Designing a minibinder against a pithovirus sulfhydryl oxidase

The target is a sulfhydryl oxidase from pithoviruses, or possibly one domain of it.

Target sequence: MCDPISTDPKKFGCGVWFSIHMLARNCKKDSDEDNFISFMNMISQTIPCKRCREHCVRFMETHKMENFKGLIDNFGNRIGLFKWSVSIHNSVNLRLGKPLVNMSDAYMIYDADIMCQDKCGTD

The site is mostly helical, with greasy target residues such as F18, L23, F39 and M42 bordered by polar ones such as D32, Q45 and the loop residue D113. The 74-residue binder lays two helices against it.

Starting design: MSEKKIDRFVQKVASALAWIKRILSKYVEEKKKDSEDDDEAVKEAKKKAKKMMKFLIKQFLKMLKKFMENAEEQ

This is the structural model for those sequences.
């Protein structure tokens, strides 16, 4: 998990990614997906770093979130926007020279049920 | 034991909501700059931000409830 969000508005970081991934992971119906897309559009307009903002806008133009709606896995879960959210995060990480995360690991990281059962190495 | 996990998750949610509030405030601020002398555009931006904040709080409360239910079953 990422560290808590800094209060500095210029440090757009892993707390926002936590929000993005958890919200995408927990879309259960069409309106949840529509609201997630609306939220991502608001985020793209508020990123303080100009290069980061332009990167996100370009990614969103070339990878339309609307095409990822309603994609259901073998267990009935809406996975499309979560896959999209991991893809945009990896595109940012690639630009910054950070490690990429595959979908298998991303599912483990952002699963509230697993997080609840995982004792974390922090205590 | 699970109290520590609950506290950490609650802290992450609280931090997420604080950051979201700042994002939504910035969204309205940017619309004020872009919509000089267009009060209806600013009013619409505020309405959208308020609706979005309500939706996001609701989603995180659902996640927290599920997290706490699973922790109690442990």
């Amino acid at each position: 998990m990422c560290d808590p969000i800094s209060t500095d508005p210029k440090k757009f970081g892993c707390g926002v990614w936590f929000s993005i991934h958890m919200l995408a992971r927990n879309c259960k119906k069409d309106s949840d997906e529509d609201n997630f897309i609306s939220f991502m559009n608001m985020i793209s307009q508020t990123i303080p770093c100009k290069r980061c903002r332009e990167h996100c806008v370009r990614f969103m133009e070339t990878h339309k979130m609307e095409n990822f709606k309603g994609l259901i896995d073998n267990f009935g879960n809406r996975i499309g926007l979560f896959k999209w959210s991991v893809s945009i995060h990896n595109s940012v990480n690639l630009r910054l020279g950070k490690p990429l995360v595959n979908m298998s690991d991303a599912y483990m990281i952002y699963d509230a049920d697993i997080m609840c059962q995982d004792k974390c190495g922090t205590d | 034991m699970s109290e520590k996990k609950i506290d950490r998750f609650v802290q992450k949610v609280a931090s997420a909501l604080a950051w979201i509030k700042r994002i939504l405030s910035k969204y309205v601020e940017e619309k004020k700059k872009d919509s000089e002398d267009d009060d209806e555009a600013v009013k619409e931006a505020k309405k959208k931000a308020k609706k979005m904040m309500k939706f996001l709080i609701k989603q995180f409360l659902k996640m927290l409830k599920k997290f706490m239910e699973n922790a109690e079953e442990q």

All structures and binding outcomes here come from computer prediction, not measurement. Each mutant is built from and compared with the working design, the best so far. Target residues are marked as such; all others are the binder's.

1. Problem: What do K48L, L56F and M63R do to the second helix? Solution: The mutant is a poorer predicted binder, and is dropped. Its pose shifts, and the larger F56 loses target F39. R63 hydrogen-bonds to target N26, but gives up methionine's contact with target L23 and brings a positive charge near target R25. These changes may outweigh L48's closer fit to target M42.

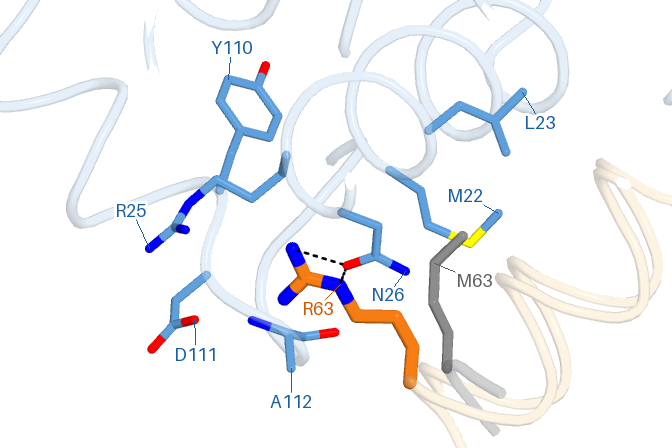
M63R near target M22, R25 and N26, with the old side chain gray, the new one orange and target residues blue. Here and below, any dashes link polar atoms that lie close in one sampled model; the discussion ignores those that don't recur across predictions.

2. Problem: Does F55Y, in the second helix, make a difference? Solution: It gives a better predicted binder, which becomes the working design. Phenylalanine rested against target D32 and N35. Tyrosine keeps the N35 contact and hydrogen-bonds to D32, so its hydroxyl probably suits this polar edge.

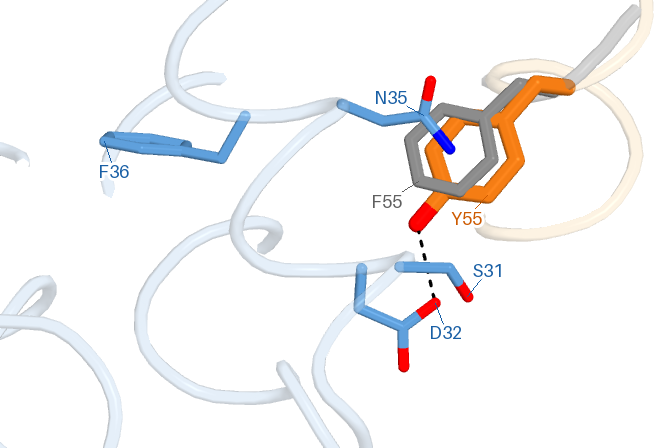
F55Y beside target D32 and N35.

3. Problem: How do F9P, A16K, I23M and F67L fare together? Solution: They make a far poorer predicted binder, and are discarded. The pose moves, P9 loses target M22 and M115, L67 also loses target M115, and M23 leaves target F39. Proline tends to disrupt helices too, but no one substitution can be blamed.

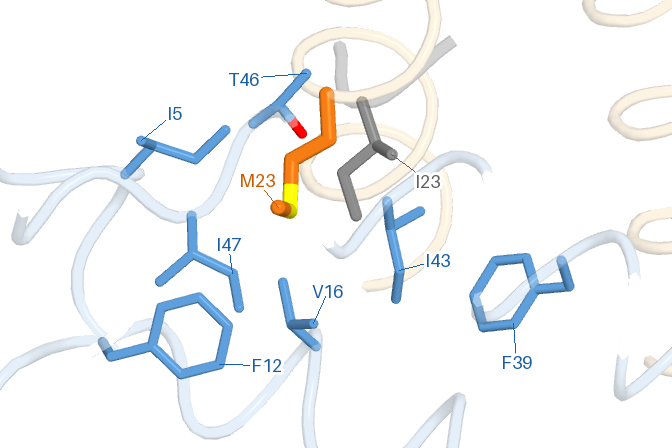
I23M among target V16, F39, I43 and T46.

4. Problem: What follows from W19F, in the first helix? Solution: The mutant is neither a better nor a poorer predicted binder, so W19 stays. The smaller ring still meets target G15 and V16, and trades target F12 and G13 for P4, S19 and I43. Either aromatic side chain seems to serve.

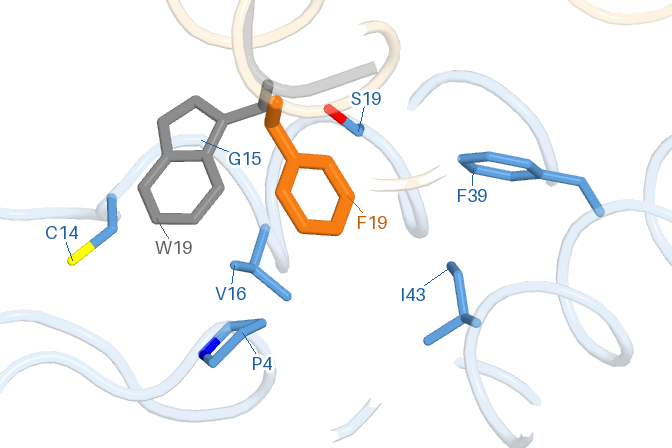
W19F near target G15, V16, S19 and I43.

5. Problem: And if W19F comes with K4E, I20A and K31Q? Solution: Predicted binding is about the same, and none is kept. Position 4 has no lasting target contact either way. A20 retains target F39 but loses target S19, while Q31 gains a hydrogen bond to target Q45. Gains and losses may cancel.

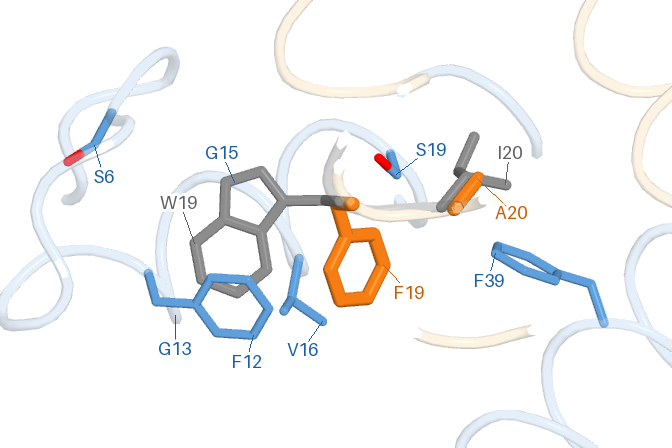
W19F and I20A near target V16, S19 and F39.

6. Problem: What comes of R22W, K26R, Y27W and N70K? Solution: The result is a better predicted binder, and all four are carried forward. W22 reaches target F12, where arginine had no stable contact in the working design. R26 adds a hydrogen bond to the backbone of target T46, and W27 adds one to target Q45 while still covering target M42. K70 touches target D113 without asparagine's hydrogen bond. The first-helix gains plausibly help, though none is tested alone.

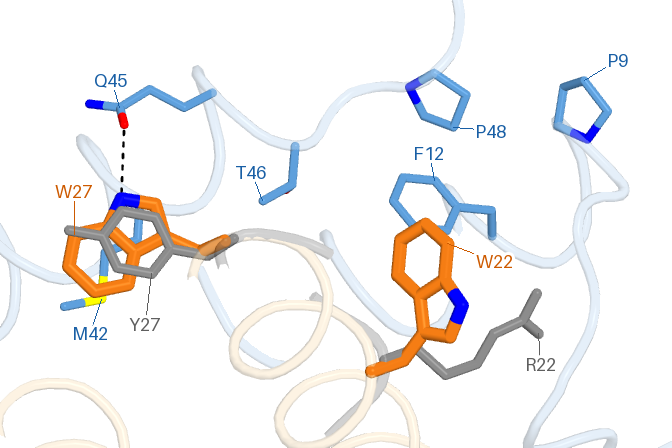
Y27W and R22W near target F12, M42 and Q45.

7. Problem: How does the second helix respond to M52F? Solution: This mutant is a much poorer predicted binder, so M52 remains. Methionine lay along target N35, S38, F39 and M42; phenylalanine keeps only N35. Binder I23, L24 and L56 also lose target F39. The rigid ring apparently cannot fit where the flexible chain did, and disturbs its neighbours.

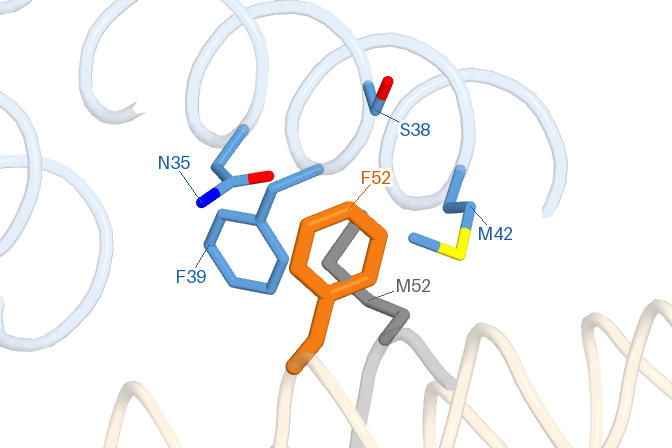
M52F beside target N35, S38, F39 and M42.

8. Problem: Does K70Q matter, near the binder's C-terminus? Solution: Predicted binding is essentially unchanged, and K70 stays. Both side chains touch target D113, and glutamine adds a hydrogen bond to its backbone. A positive charge here seems dispensable.

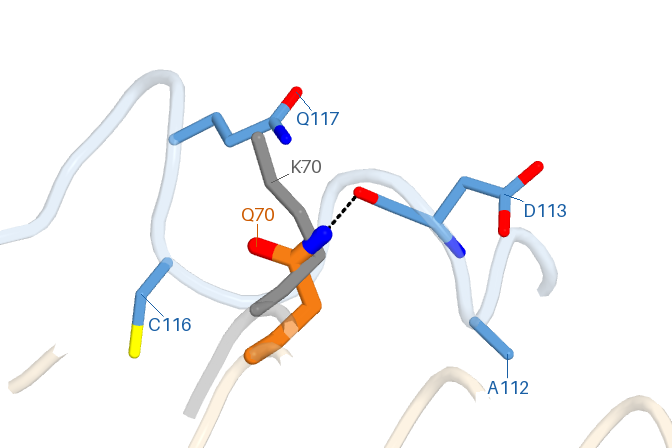
K70Q beside target D113.

9. Problem: What happens with K12N, I23V and E30L in the first helix? Solution: A better predicted binder emerges and takes over as the working design. N12 keeps target F18. The smaller V23 holds target F39 and I43 but releases target V16 and T46. L30 now lies against T46, whereas glutamate only grazed target Q45. F9 also gains target F18 and C116, so the benefit may come from several small adjustments in fit.

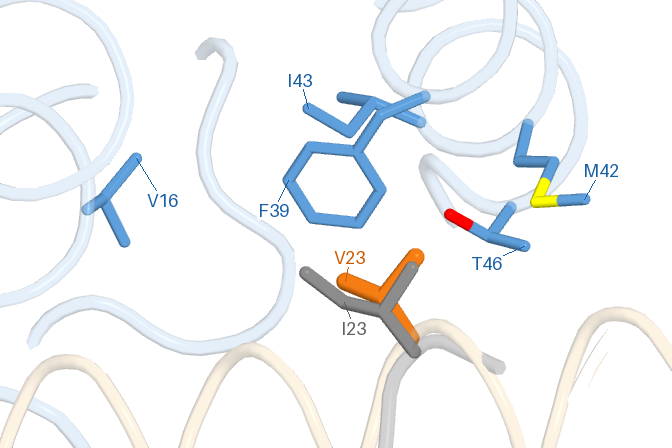
I23V among target V16, F39, I43 and T46.

10. Problem: Where do K4E, N12K and A16G lead? Solution: The mutant is a comparable predicted binder, and is not adopted. Position 4 stays clear of the target. K12 reaches target C14 and C120 as well as F18, while G16, lacking alanine's methyl, only brushes target S19. With lysine restored at little apparent cost, asparagine may not be essential at position 12.

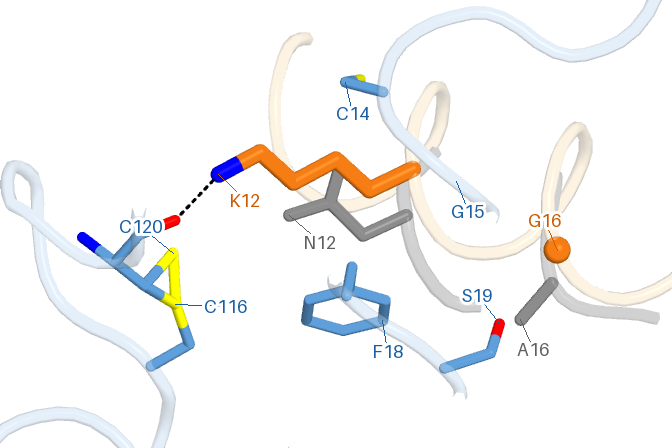
N12K and A16G near target C14, F18, S19 and C120.

11. Problem: What is the effect of K48E, Y55M and K66H on the second helix? Solution: They yield a far poorer predicted binder, and are set aside. E48 still meets target M42, but M55 loses the hydrogen bond to target D32 and scarcely reaches target N35. H66 swaps a salt bridge with target D113 for a hydrogen bond. Weaker anchoring at these acidic residues is a plausible cause.

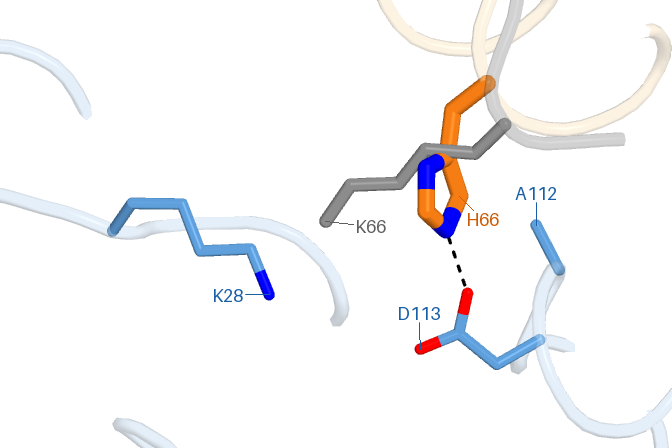
K66H near target K28 and D113.

12. Problem: How does the design take W22Q, R26D, W27I and Q59Y? Solution: It becomes a far poorer predicted binder, so these are dropped. No reliable pose is found, leaving the new contacts unknown. The mutant removes W22 from target T7, F12 and P48, R26 from target T46, and W27 from target M42 and Q45, perhaps too much support to lose at once.

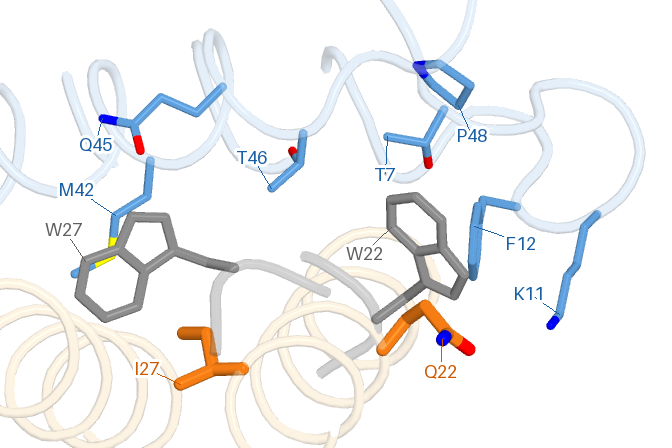
W27I and W22Q, overlaid on the earlier design's pose, near target F12, M42, Q45 and P48.

13. Problem: What about A18I, W22N and K70W? Solution: This is a much poorer predicted binder, with no dependable placement, and it is not kept. A18 and W22 both touched target F12, and K70 touched target M115. Asparagine cannot supply tryptophan's broad surface, though crowding by I18 or W70 could also be responsible.

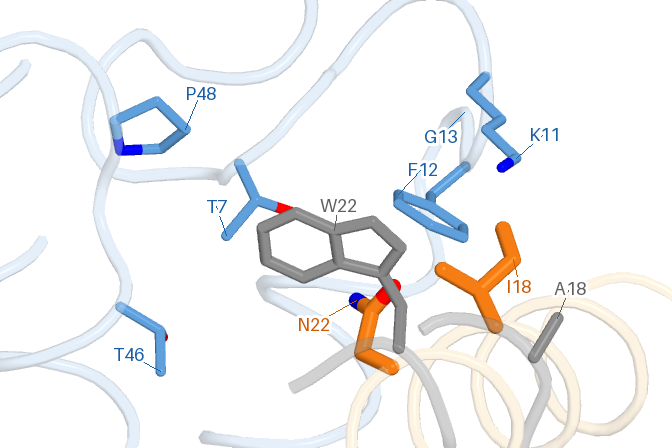
W22N and A18I, overlaid on the earlier design's pose, near target T7, F12 and P48.

14. Problem: What does Q59T change in the second helix? Solution: As a predicted binder, the mutant is level with the working design, which keeps Q59. Both side chains touch target L23, so a shorter polar residue appears adequate.

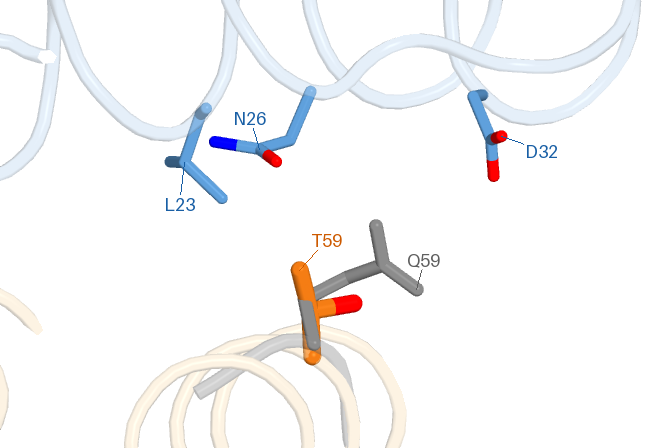
Q59T beside target L23.

15. Problem: How do R8K, N12M, Y55L and F60H play out? Solution: The mutant is a far poorer predicted binder, and is discarded. The pose shifts, and although M12 gains target P4 and I5, K8 loses target D118 and L55 loses target D32. H60 hydrogen-bonds to target S19 but leaves target F18 and L23, whose greasy surfaces probably prefer phenylalanine.

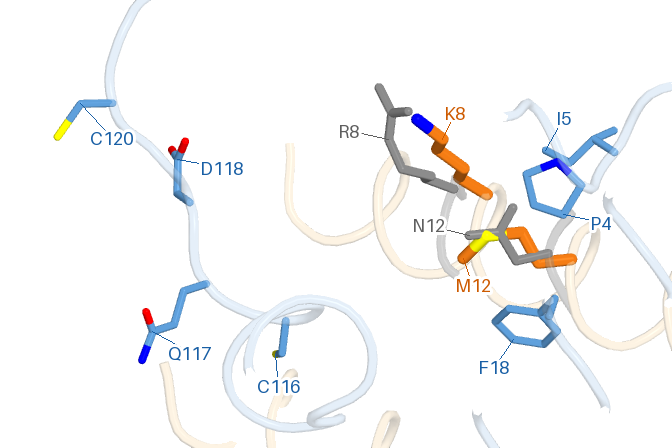
N12M and R8K near target P4, I5, F18 and D118.

16. Problem: What results from V23E, L24M, R26T and K70P? Solution: A far poorer predicted binder results, without a trustworthy pose, and the working design stands. V23 touched target F39 and I43, and L24 shared F39. Putting glutamate's charge in that hydrophobic patch is a likely cost, as are losing R26's bond to target T46 and placing proline in a helix.

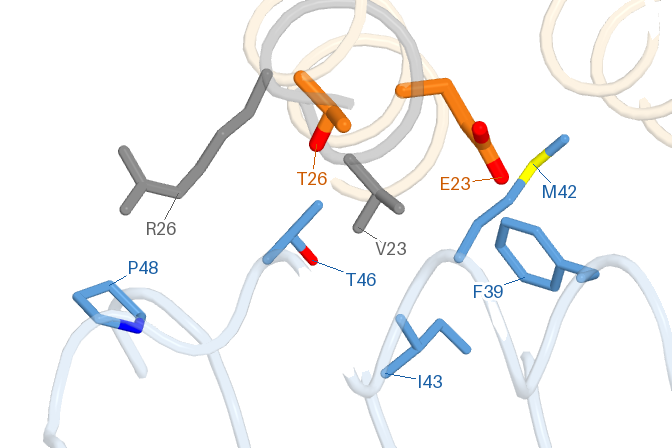
V23E and R26T, overlaid on the earlier design's pose, near target F39, I43 and T46.

17. Problem: How do F9Y, A16S and K70E compare with the working design? Solution: Together they make a much poorer predicted binder, and none is retained. The mutant cannot be placed with confidence, so contacts do not explain the result. F9 met target F18 and C116, A16 met target S19, and K70 met target M115. Added hydroxyls may fit badly, or E70 may repel target D113.

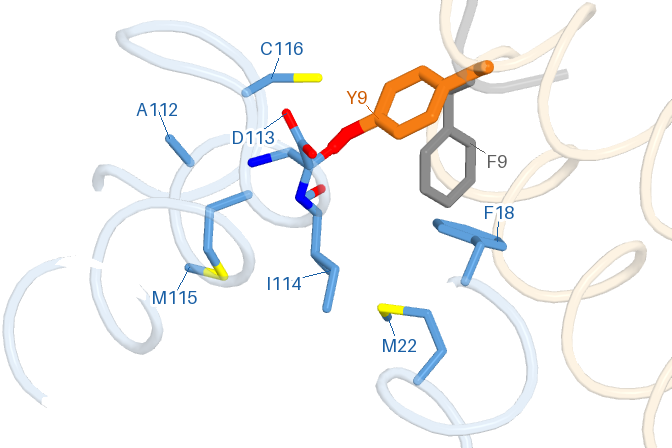
F9Y near target F18, M115 and C116.

The best design overall is mutant 9, carrying K12N, R22W, I23V, K26R, Y27W, E30L, F55Y and N70K. It is a far better predicted binder than the starting design, and its interface is modelled with confidence.

Final design: MSEKKIDRFVQNVASALAWIKWVLSRWVELKKKDSEDDDEAVKEAKKKAKKMMKYLIKQFLKMLKKFMEKAEEQ

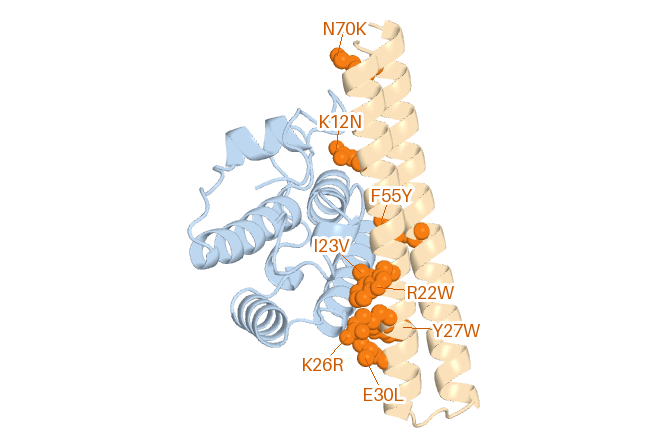
The final complex, with the target pale blue, the binder pale orange and side chains that differ from the start as orange spheres.

What does this target want? The predictions favor a hydrophobic core: W19, I20, V23, L24, M52 and L56 around target F39, with F9 and F60 against target F18 and M63 against target M22 and L23. Position 52 prefers flexible methionine to phenylalanine, whereas position 19 accepts phenylalanine or tryptophan.

At the edges, they favor side chains that both cover surface and make polar contacts. The clearest case is Y55, bonded to target D32. W22 over target F12, R26 at target T46, W27 at target Q45 and K66 at target D113 are supported only by combined substitutions. Positions 59 and 70 tolerate at least modest polar swaps.

The predictions argue against a rigid ring at position 52. Less directly, they discourage charge in the core, proline in the helices, smaller residues at 22 and 27, and losing the tyrosine at 55.